Edits to a minibinder against a bacterial UspA domain-containing protein

Target, a UspA domain-containing protein from bacteria: MAQKILIAMDDSENAQRAAEFVARSFSPDNRVTLFNVIPDTATLCNMNSPELTPLFKEQQASFCALESKKRELVNAALKRAKELLVKSGFSADHVKMKIEDKKHGVARDILVEAGKDYDLVVIGRRGLSGIKEFFLGSTSQKILNGARDVSVLIVN

Starting binder, the first template: PSREELIRRILSHARFFTLGNEEFVKFLEENSLSKMSIAELEKYLRAFREAAKFAERNPKEYRKIVEENRRREA

Folding the sequences together gives this model.
């Protein structure tokens, strides 16, 4: 029976590992959505100061360039993951990419998507390395605690 | 974390991303962060943490962005 798999990636450099696991572990007859929630996409870029100066505005432009580049690299990471799945036998129209701005929180936004007729949510697990360990600790727990009518798979 | 710890962490990231632009860091502390609620400070700390994650994973892209901004400021 074909399943609908949501691969929730909150770290663009680890999207490849989750896709590799799905490619070797699940039938290519399954449908996959590669899903990323981009947190804080405009916060630094839109930072406002009561006393705007040319120095502050020039630094703000650097924050905007950073956020734009982050979006570009996330998209590239998901494209590579899709290409891996397709090369492993998945039909291209069975593998979708979906990138959304954070609306209610990274974990909550993943759970909202997971409630759209998915059988399985695949999430990553990180070793201790600061920022990665922090994301896995809180986001993974919230997804596990909040998942209803969907199974959760944690990829190491 | 205390209010003071939140501010300290934000300023550390800001100093890193501006390559030691102490004028900007001091401006940020005195005119923006000191007036923010805890919730606002947590929002900006999260945003700076995401920027740090980007820099750690993409050091050459980060360097290009910072170096181009420094050239414009000169």
């Amino acid at each position: 029976m074909a399943q609908k798999i949501l691969i929730a990636m909150d770290d663009s450099e680890n999207a490849q590992r989750a896709a590799e696991f799905v490619a070797r572990s699940f039938s290519p007859d399954n449908r996959v959505t590669l899903f990323n929630v981009i947190p804080d996409t405009a916060t630094l870029c839109n930072m406002n100061s009561p006393e705007l100066t040319p120095l502050f505005k020039e630094q703000q432009a650097s924050f905007c360039a950073l956020e734009s580049k982050k979006r570009e690299l996330v998209n590239a990471a998901l494209k590579r993951a899709k290409e891996l799945l397709v090369k492993s036998g998945f039909s291209a129209d069975h593998v979708k990419m979906k990138i959304e701005d954070k609306k209610h929180g990274v974990a909550r936004d993943i759970l909202v998507e997971a409630g759209k007729d998915y059988d399985l949510v695949v999430i990553g697990r990180r070793g201790l390395s600061g920022i990665k360990e922090f994301f896995l600790g809180s986001t993974s727990q919230k997804i596990l605690n909040g998942a209803r009518d969907v199974s959760v798979l944690i990829v190491n | 974390p205390s209010r003071e710890e939140l501010i300290r962490r934000i300023l550390s990231h800001a100093r890193f991303f501006t390559l030691g632009n102490e004028e900007f860091v001091k401006f940020l502390e005195e005119n923006s962060l000191s007036k923010m609620s805890i919730a606002e400070l947590e929002k900006y700390l999260r945003a700076f943490r995401e920027a740090a994650k980007f820099a750690e994973r993409n050091p050459k892209e980060y360097r290009k962005i910072v170096e181009e901004n420094r050239r414009r400021e000169a």

All structures and outcomes here are computed predictions, not laboratory measurements.

1. What happens when the binder takes A to Y at position 47 and K to R at position 53, in helix 3, with Y to I at position 62, in helix 4? Result: Predicted affinity is far lower. In the template, A47 fits against target D40, T43 and L44, while K53 and Y62 make no consistent contact. The candidate cannot be placed reliably on the target. A bulky ring replacing alanine is a plausible cause, but the three edits are not separated.

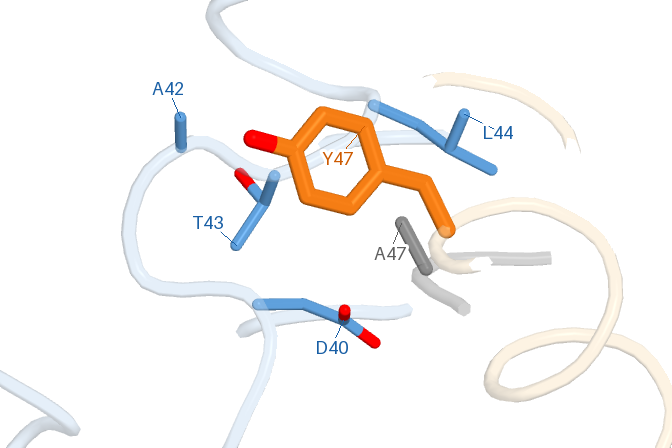
A to Y at position 47, with the old side chain gray, the new one orange, and target D40, A42, T43 and L44 blue. Here and below, any dashes link polar atoms that lie close in one sampled model; only those that persist from model to model count as bonds in the text.

2. How does Y to N at position 44, in helix 3, fare? Result: The edit is predicted to be severely damaging. Binder Y44 lies against target T43 and M47, and with asparagine no dependable binding arrangement emerges. A short polar amide probably cannot cover the methionine as an aromatic ring does.

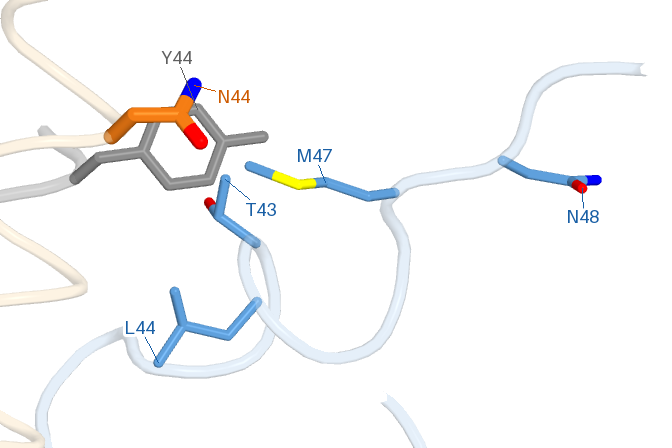
Y to N at position 44, beside target T43, L44, M47 and N48.

3. What does I to R at position 65, in helix 4, do? Result: The candidate comes out far behind in the prediction. Binder I65 rests on target S62, A65, L66 and K69, whereas the arginine version has no well-defined placement. A long, positive side chain is likely a poor match for a partly nonpolar patch bordered by a lysine.

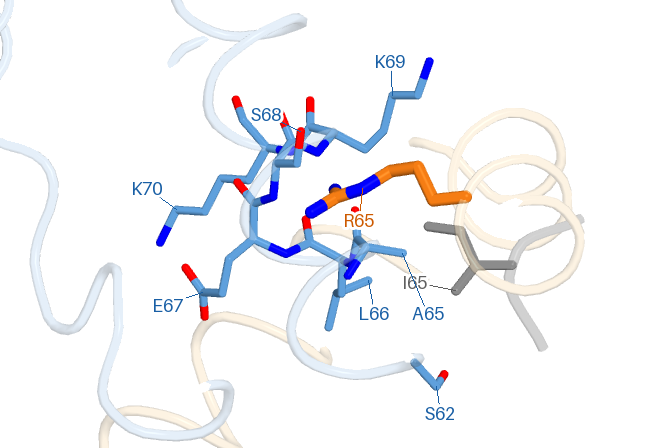
I to R at position 65, with the candidate overlaid on the template's pose near target S62, A65, L66 and K69.

4. What about A to L at position 47, on its own? Result: Predicted affinity is much lower. The alanine's fit against target D40, T43 and L44 gives way to an uncertain complex. Leucine is also nonpolar, so size is the likely problem: binder helix 3 seems to approach too closely here for a large side chain.

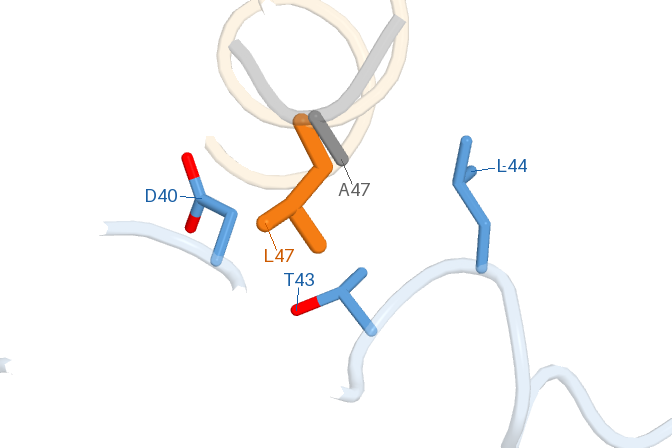
A to L at position 47, with the candidate overlaid on the template's pose near target D40, T43 and L44.

5. What follows from F to Y at position 27, in helix 2? Result: The edit is predicted to be neutral, and the starting design remains the template. Binder F27 contacts target E51 and F56. Tyrosine keeps the F56 contact, reaches target T53, and hydrogen bonds to target S49 and the backbone of E51. These bonds may only repay the cost of taking the polar groups out of water.

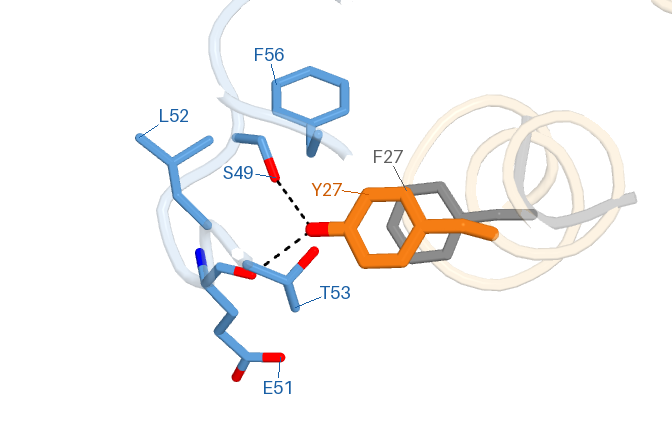
F to Y at position 27, among target S49, E51, T53 and F56.

6. How does E to F at position 73, in helix 4, compare? Result: Predicted affinity is higher, and this candidate becomes the template. Binder E73 sits against target E58, bringing two negative charges together. Phenylalanine lies across target K57, E58 and A61, although binder N69 loses its packing against target S62. Relief of the repulsion probably helps, and the broader contact may contribute.

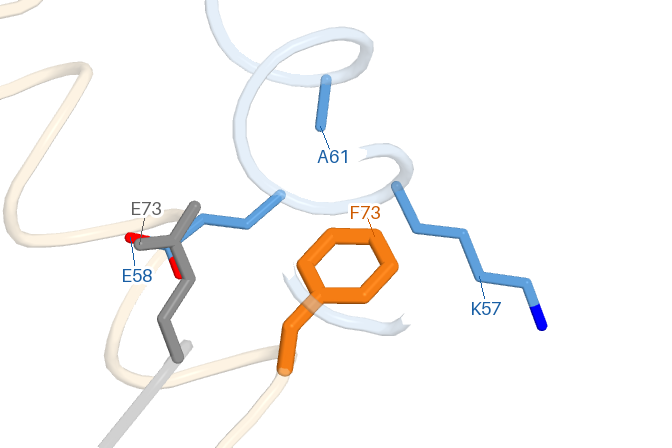
E to F at position 73, with the old binder overlaid on the new pose beside target K57, E58 and A61.

7. What is the effect of F to Y at position 54, in helix 3? Result: It is predicted to be deleterious and is not kept. Binder F54 nestles among target L66, K69, K70 and L73, but tyrosine retains only K70. The leucines and the hydrocarbon stems of the lysines form a largely nonpolar seat, where the added hydroxyl may displace the ring.

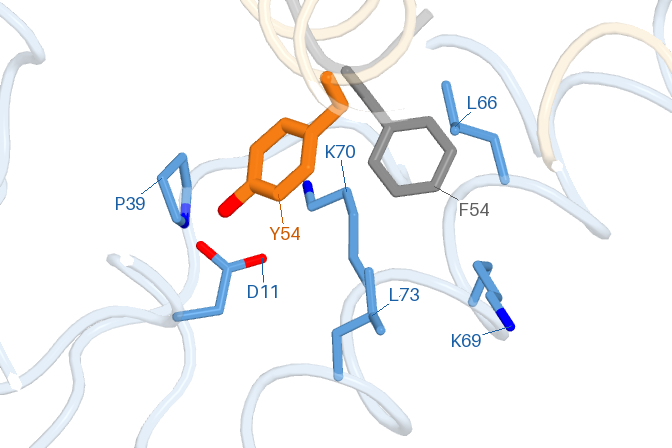
F to Y at position 54, with target residues including L66, K69, K70 and L73.

8. What comes of combining L to W at position 28, R to D at position 57 and I to V at position 65, in helices 2, 3 and 4 respectively? Result: The set is predicted to be very harmful. In the template, L28 meets target M47, R57 grazes target D11, and I65 contacts target S62, A65 and K69. The candidate has no trustworthy docked structure. Crowding by tryptophan, a negative charge near D11 and valine's shorter reach are all possible causes, and none can be singled out.

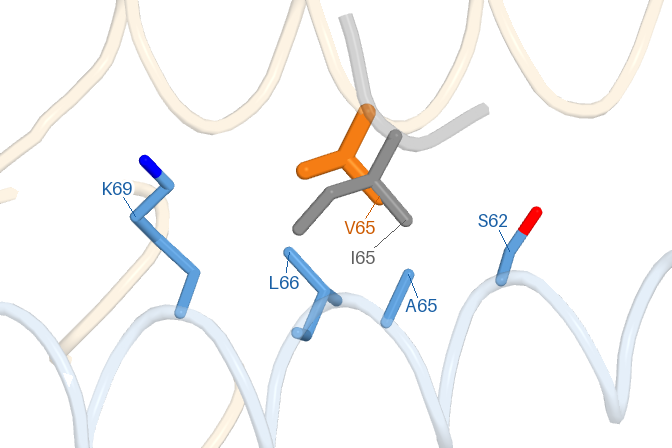
I to V at position 65, facing target S62, A65, L66 and K69.

9. How does E to F at position 61, in helix 4, turn out? Result: The candidate comes out behind in the prediction. Binder E61 forms a salt bridge with target K69, which phenylalanine trades for packing against target A65, L66 and K69. Elsewhere, binder F27 reaches target T53, and binder R46 comes near the likewise positive target K102. A flexible, charged side chain may suit this spot better than a ring, even one that touches more residues.

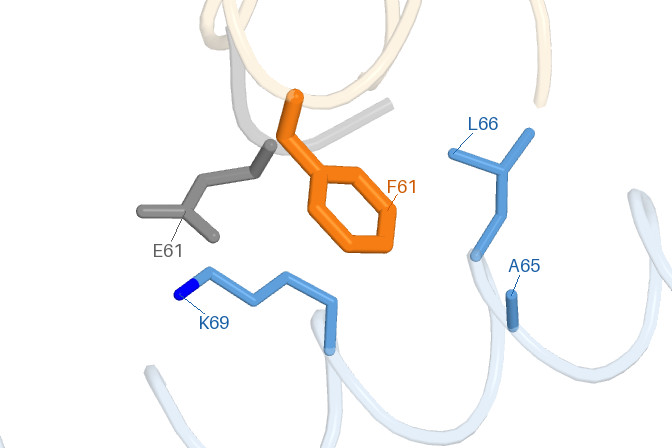
E to F at position 61, next to target A65, L66 and K69.

10. What happens with F to V at position 48, in helix 3? Result: Predicted affinity is lower, so the template stands. Binder F48 spans target L44, M47 and F63, while valine reaches only L44. Nearby contacts shift: target M47 loses binder L28 and gains F24, and target L66 loses binder F17 and gains Y62. Valine appears too small to fill this hydrophobic patch.

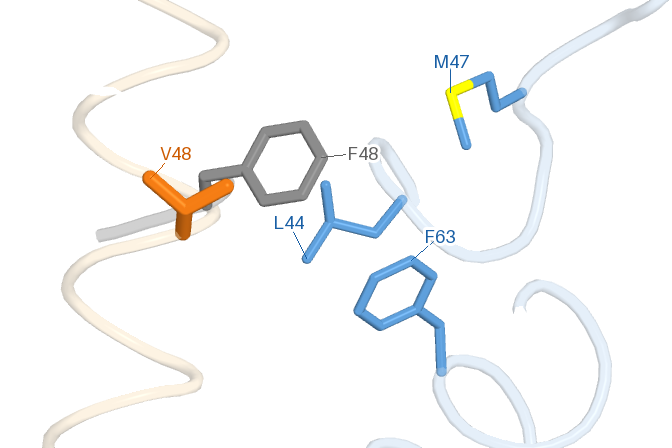
F to V at position 48, against target L44, M47 and F63.

11. And F to V at position 17, in helix 1? Result: The edit is predicted to be beneficial and joins the template. Binder F17 contacts target F63 and L66, whereas valine only brushes F63. Binder Y62 now meets target L66 and binder F27 meets target S49, while binder N69 loses a hydrogen bond to target S62. The smaller residue may let its neighbours settle, but its own contacts do not explain the gain.

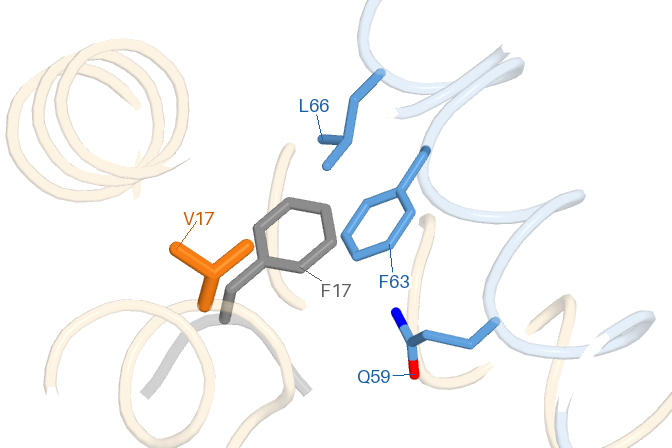
F to V at position 17, near target Q59, F63 and L66.

12. What do S to I at position 32 in helix 2, N to Y at position 58 in a loop, and Y to V at position 62 in helix 4 do together? Result: The candidate comes out ahead in the prediction, and all three edits carry forward. Binder S32 hardly reaches target N48, but isoleucine rests on the nonpolar target M47 and F56. Binder N58 skims target L73, while tyrosine lies against L73 and D11 and hydrogen bonds to the latter. Position 62 gives up most of its contact with target L66. Binder F27 also gains target L55, and binder N69 regains its hydrogen bond to target S62. Added hydrophobic contact could explain the outcome, though no edit is isolated.

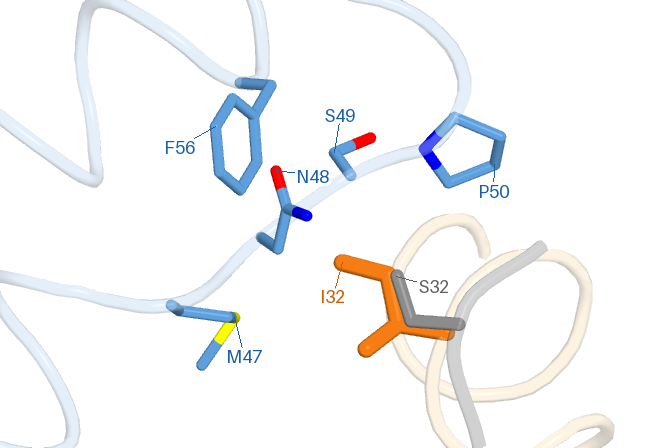
S to I at position 32, among target M47, N48, S49, P50 and F56.

13. How does F to R at position 73 fare? Result: It is predicted to be tolerated, and the template keeps F73. The ring's contacts with target K57, E58 and A61 give way to packing and a salt bridge with E58, and binder N69 loses contact with target A61. Since two such different residues perform alike, avoiding a negative charge here is probably what matters most.

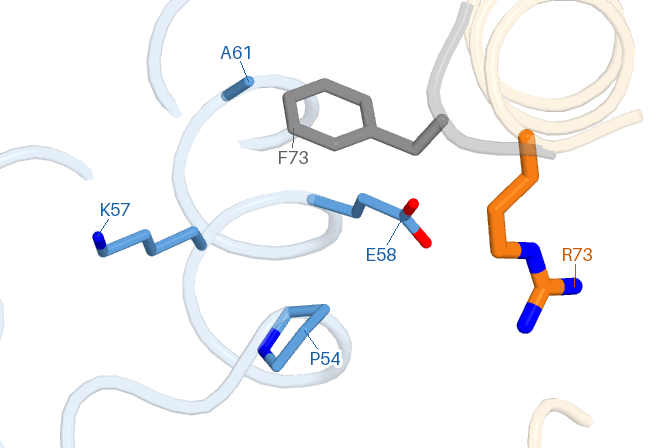
F to R at position 73, beside target P54, K57, E58 and A61.

14. What is the joint effect of F to S at position 27, F to L at position 54 and F to Y at position 73? Result: Predicted affinity is lower, and the edits are dropped. Binder F27 covers target L55 and F56, but serine keeps only a faint touch on L55. Leucine at 54 holds target L66 and K70 while losing K69 and L73. Tyrosine at 73 preserves the existing contacts. Lost packing at 27, 54 or both is the likeliest cause, and binder R46 also approaches the positive target K102.

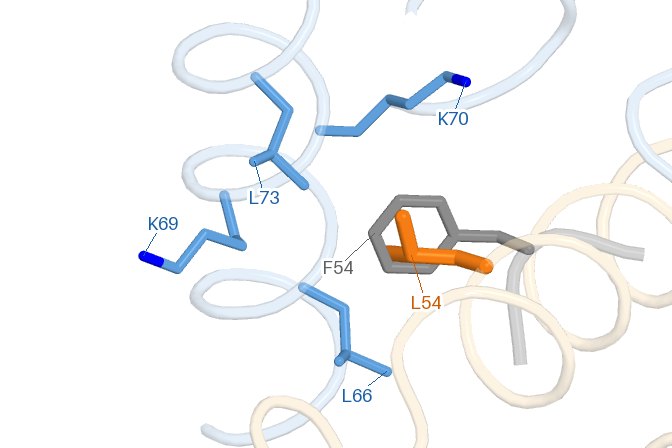
F to L at position 54, amid target L66, K69, K70 and L73.

15. What does E to K at position 61 do? Result: The charge reversal is predicted to be harmless, though E61 stays in the template. Lysine loses the salt bridge to target K69 but still lies against it, and also reaches target L73. The bridge therefore seems dispensable, and its loss alone is unlikely to explain the phenylalanine outcome in candidate 9.

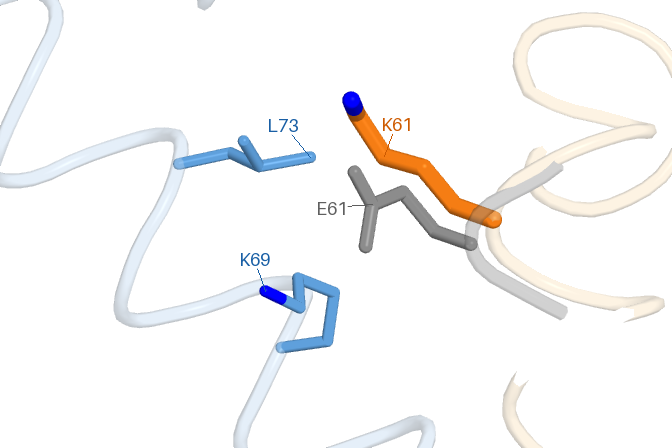
E to K at position 61, with target K69 and L73.

16. What happens on going back from Y to N at position 58? Result: Predicted affinity is about the same, and Y58 is retained. Asparagine gives up the hydrogen bond and packing with target D11 and only skims target L73. This suggests that the gain in candidate 12 owes more to position 32, position 62 or both.

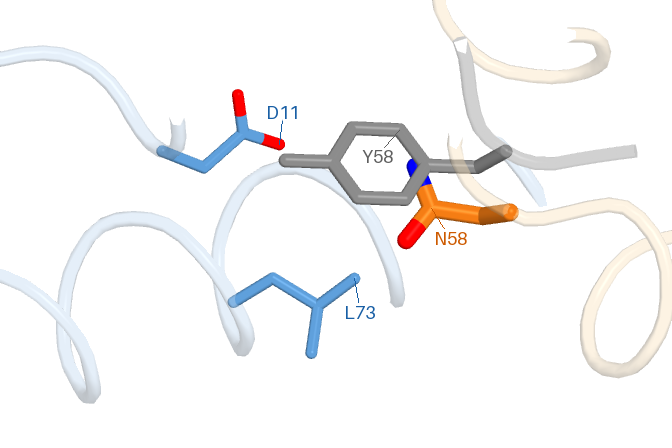
Y to N at position 58, near target D11 and L73.

17. What about Y to R at position 58? Result: The edit is predicted to be neutral and is not adopted. Arginine keeps tyrosine's contact with target L73 but loses those with target D11, forming no salt bridge despite its opposite charge. This loop position appears to accept varied side chains.

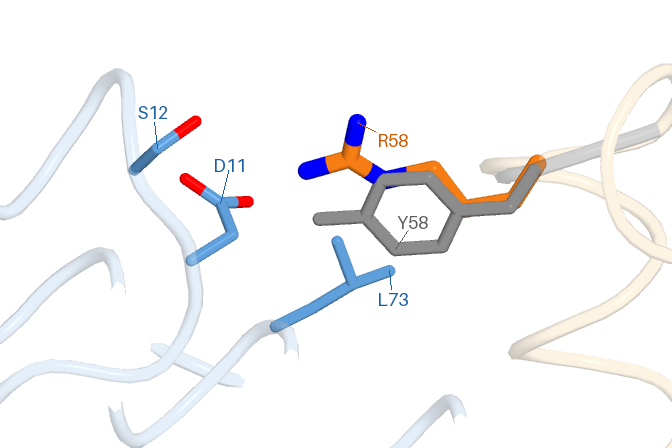
Y to R at position 58, near target D11, S12 and L73.

18. How does E to R at position 23, in helix 2, compare? Result: The candidate comes out level in the prediction, leaving the template unchanged. Both side chains lean on target L55. The contact probably uses their hydrocarbon stems, so the charge at the tip matters little.

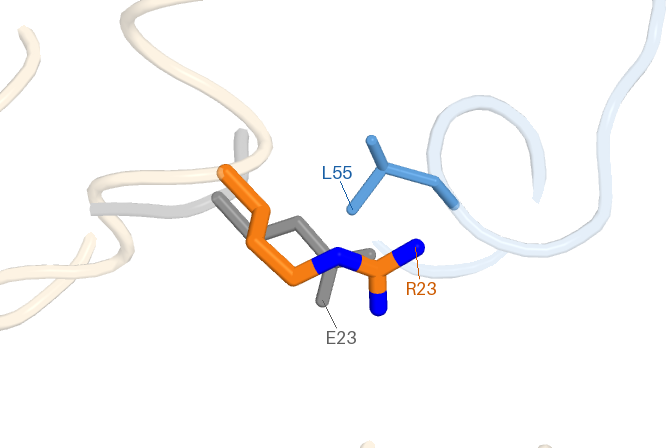
E to R at position 23, alongside target L55.

19. What follows from K to V at position 35, in helix 2, with F to Y at position 54 and E to Y at position 61? Result: The combination is predicted to be damaging and is set aside. Position 35 loses a marginal contact with target P50. Tyrosine at 54 keeps target L66 and K70 but loses K69 and L73, which tyrosine at 61 contacts without the former salt bridge. The outcome echoes candidates 7 and 9, although the share of each edit is unknown.

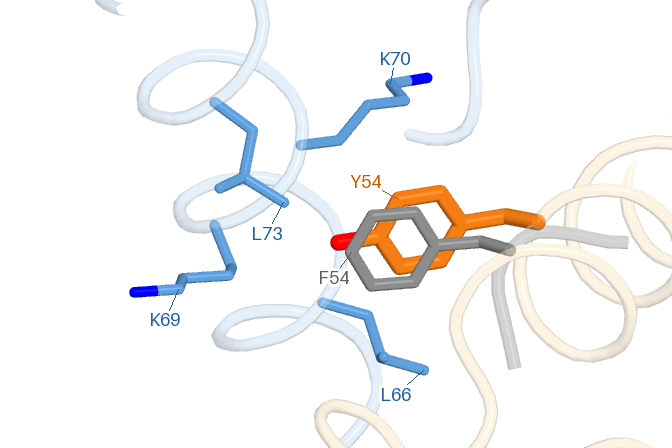
F to Y at position 54, facing target L66, K69, K70 and L73.

The best design overall is candidate 12, whose predicted affinity is far higher than that of the start. It carries F to V at position 17, S to I at position 32, N to Y at position 58, Y to V at position 62 and E to F at position 73.

Final binder: PSREELIRRILSHARFVTLGNEEFVKFLEENILSKMSIAELEKYLRAFREAAKFAERYPKEVRKIVEENRRRFA

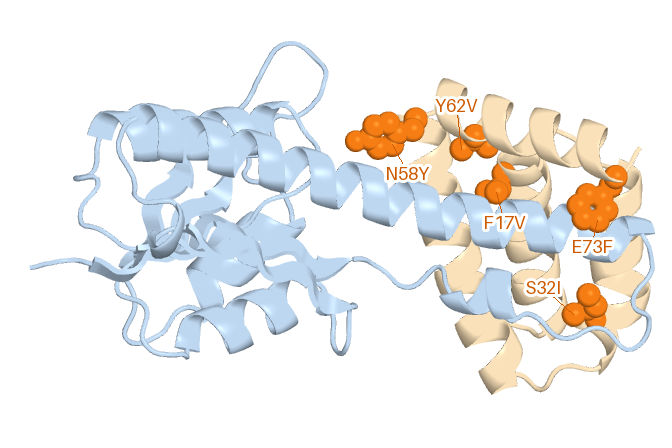
The whole final complex, with the target pale blue, the binder pale orange, and side chains that differ from the start as orange spheres.

The predictions favor a binder that covers the target's nonpolar surface with side chains of well-matched size. Binder Y44 and F48 supply rings for the patch around target L44, M47 and F63, while position 47 stays small. Binder F27, L28 and I32 extend the cover over target M47, L55 and F56, with tyrosine also accepted at 27. Along the target helix bearing L66, phenylalanine is preferred at binder position 54, isoleucine at 65, and valine over phenylalanine at 17. Opposite target E58, either phenylalanine or arginine serves at position 73. Binder positions 23 and 58 are permissive, and 61 takes either charge.

The predictions disfavor bulk at binder position 47, small replacements at 44 and 48, tyrosine at 54, phenylalanine at 61, arginine at 65 and glutamate at 73. Individual hydrogen bonds and salt bridges appear to count for less than close hydrophobic fit and avoiding repulsion from target E58.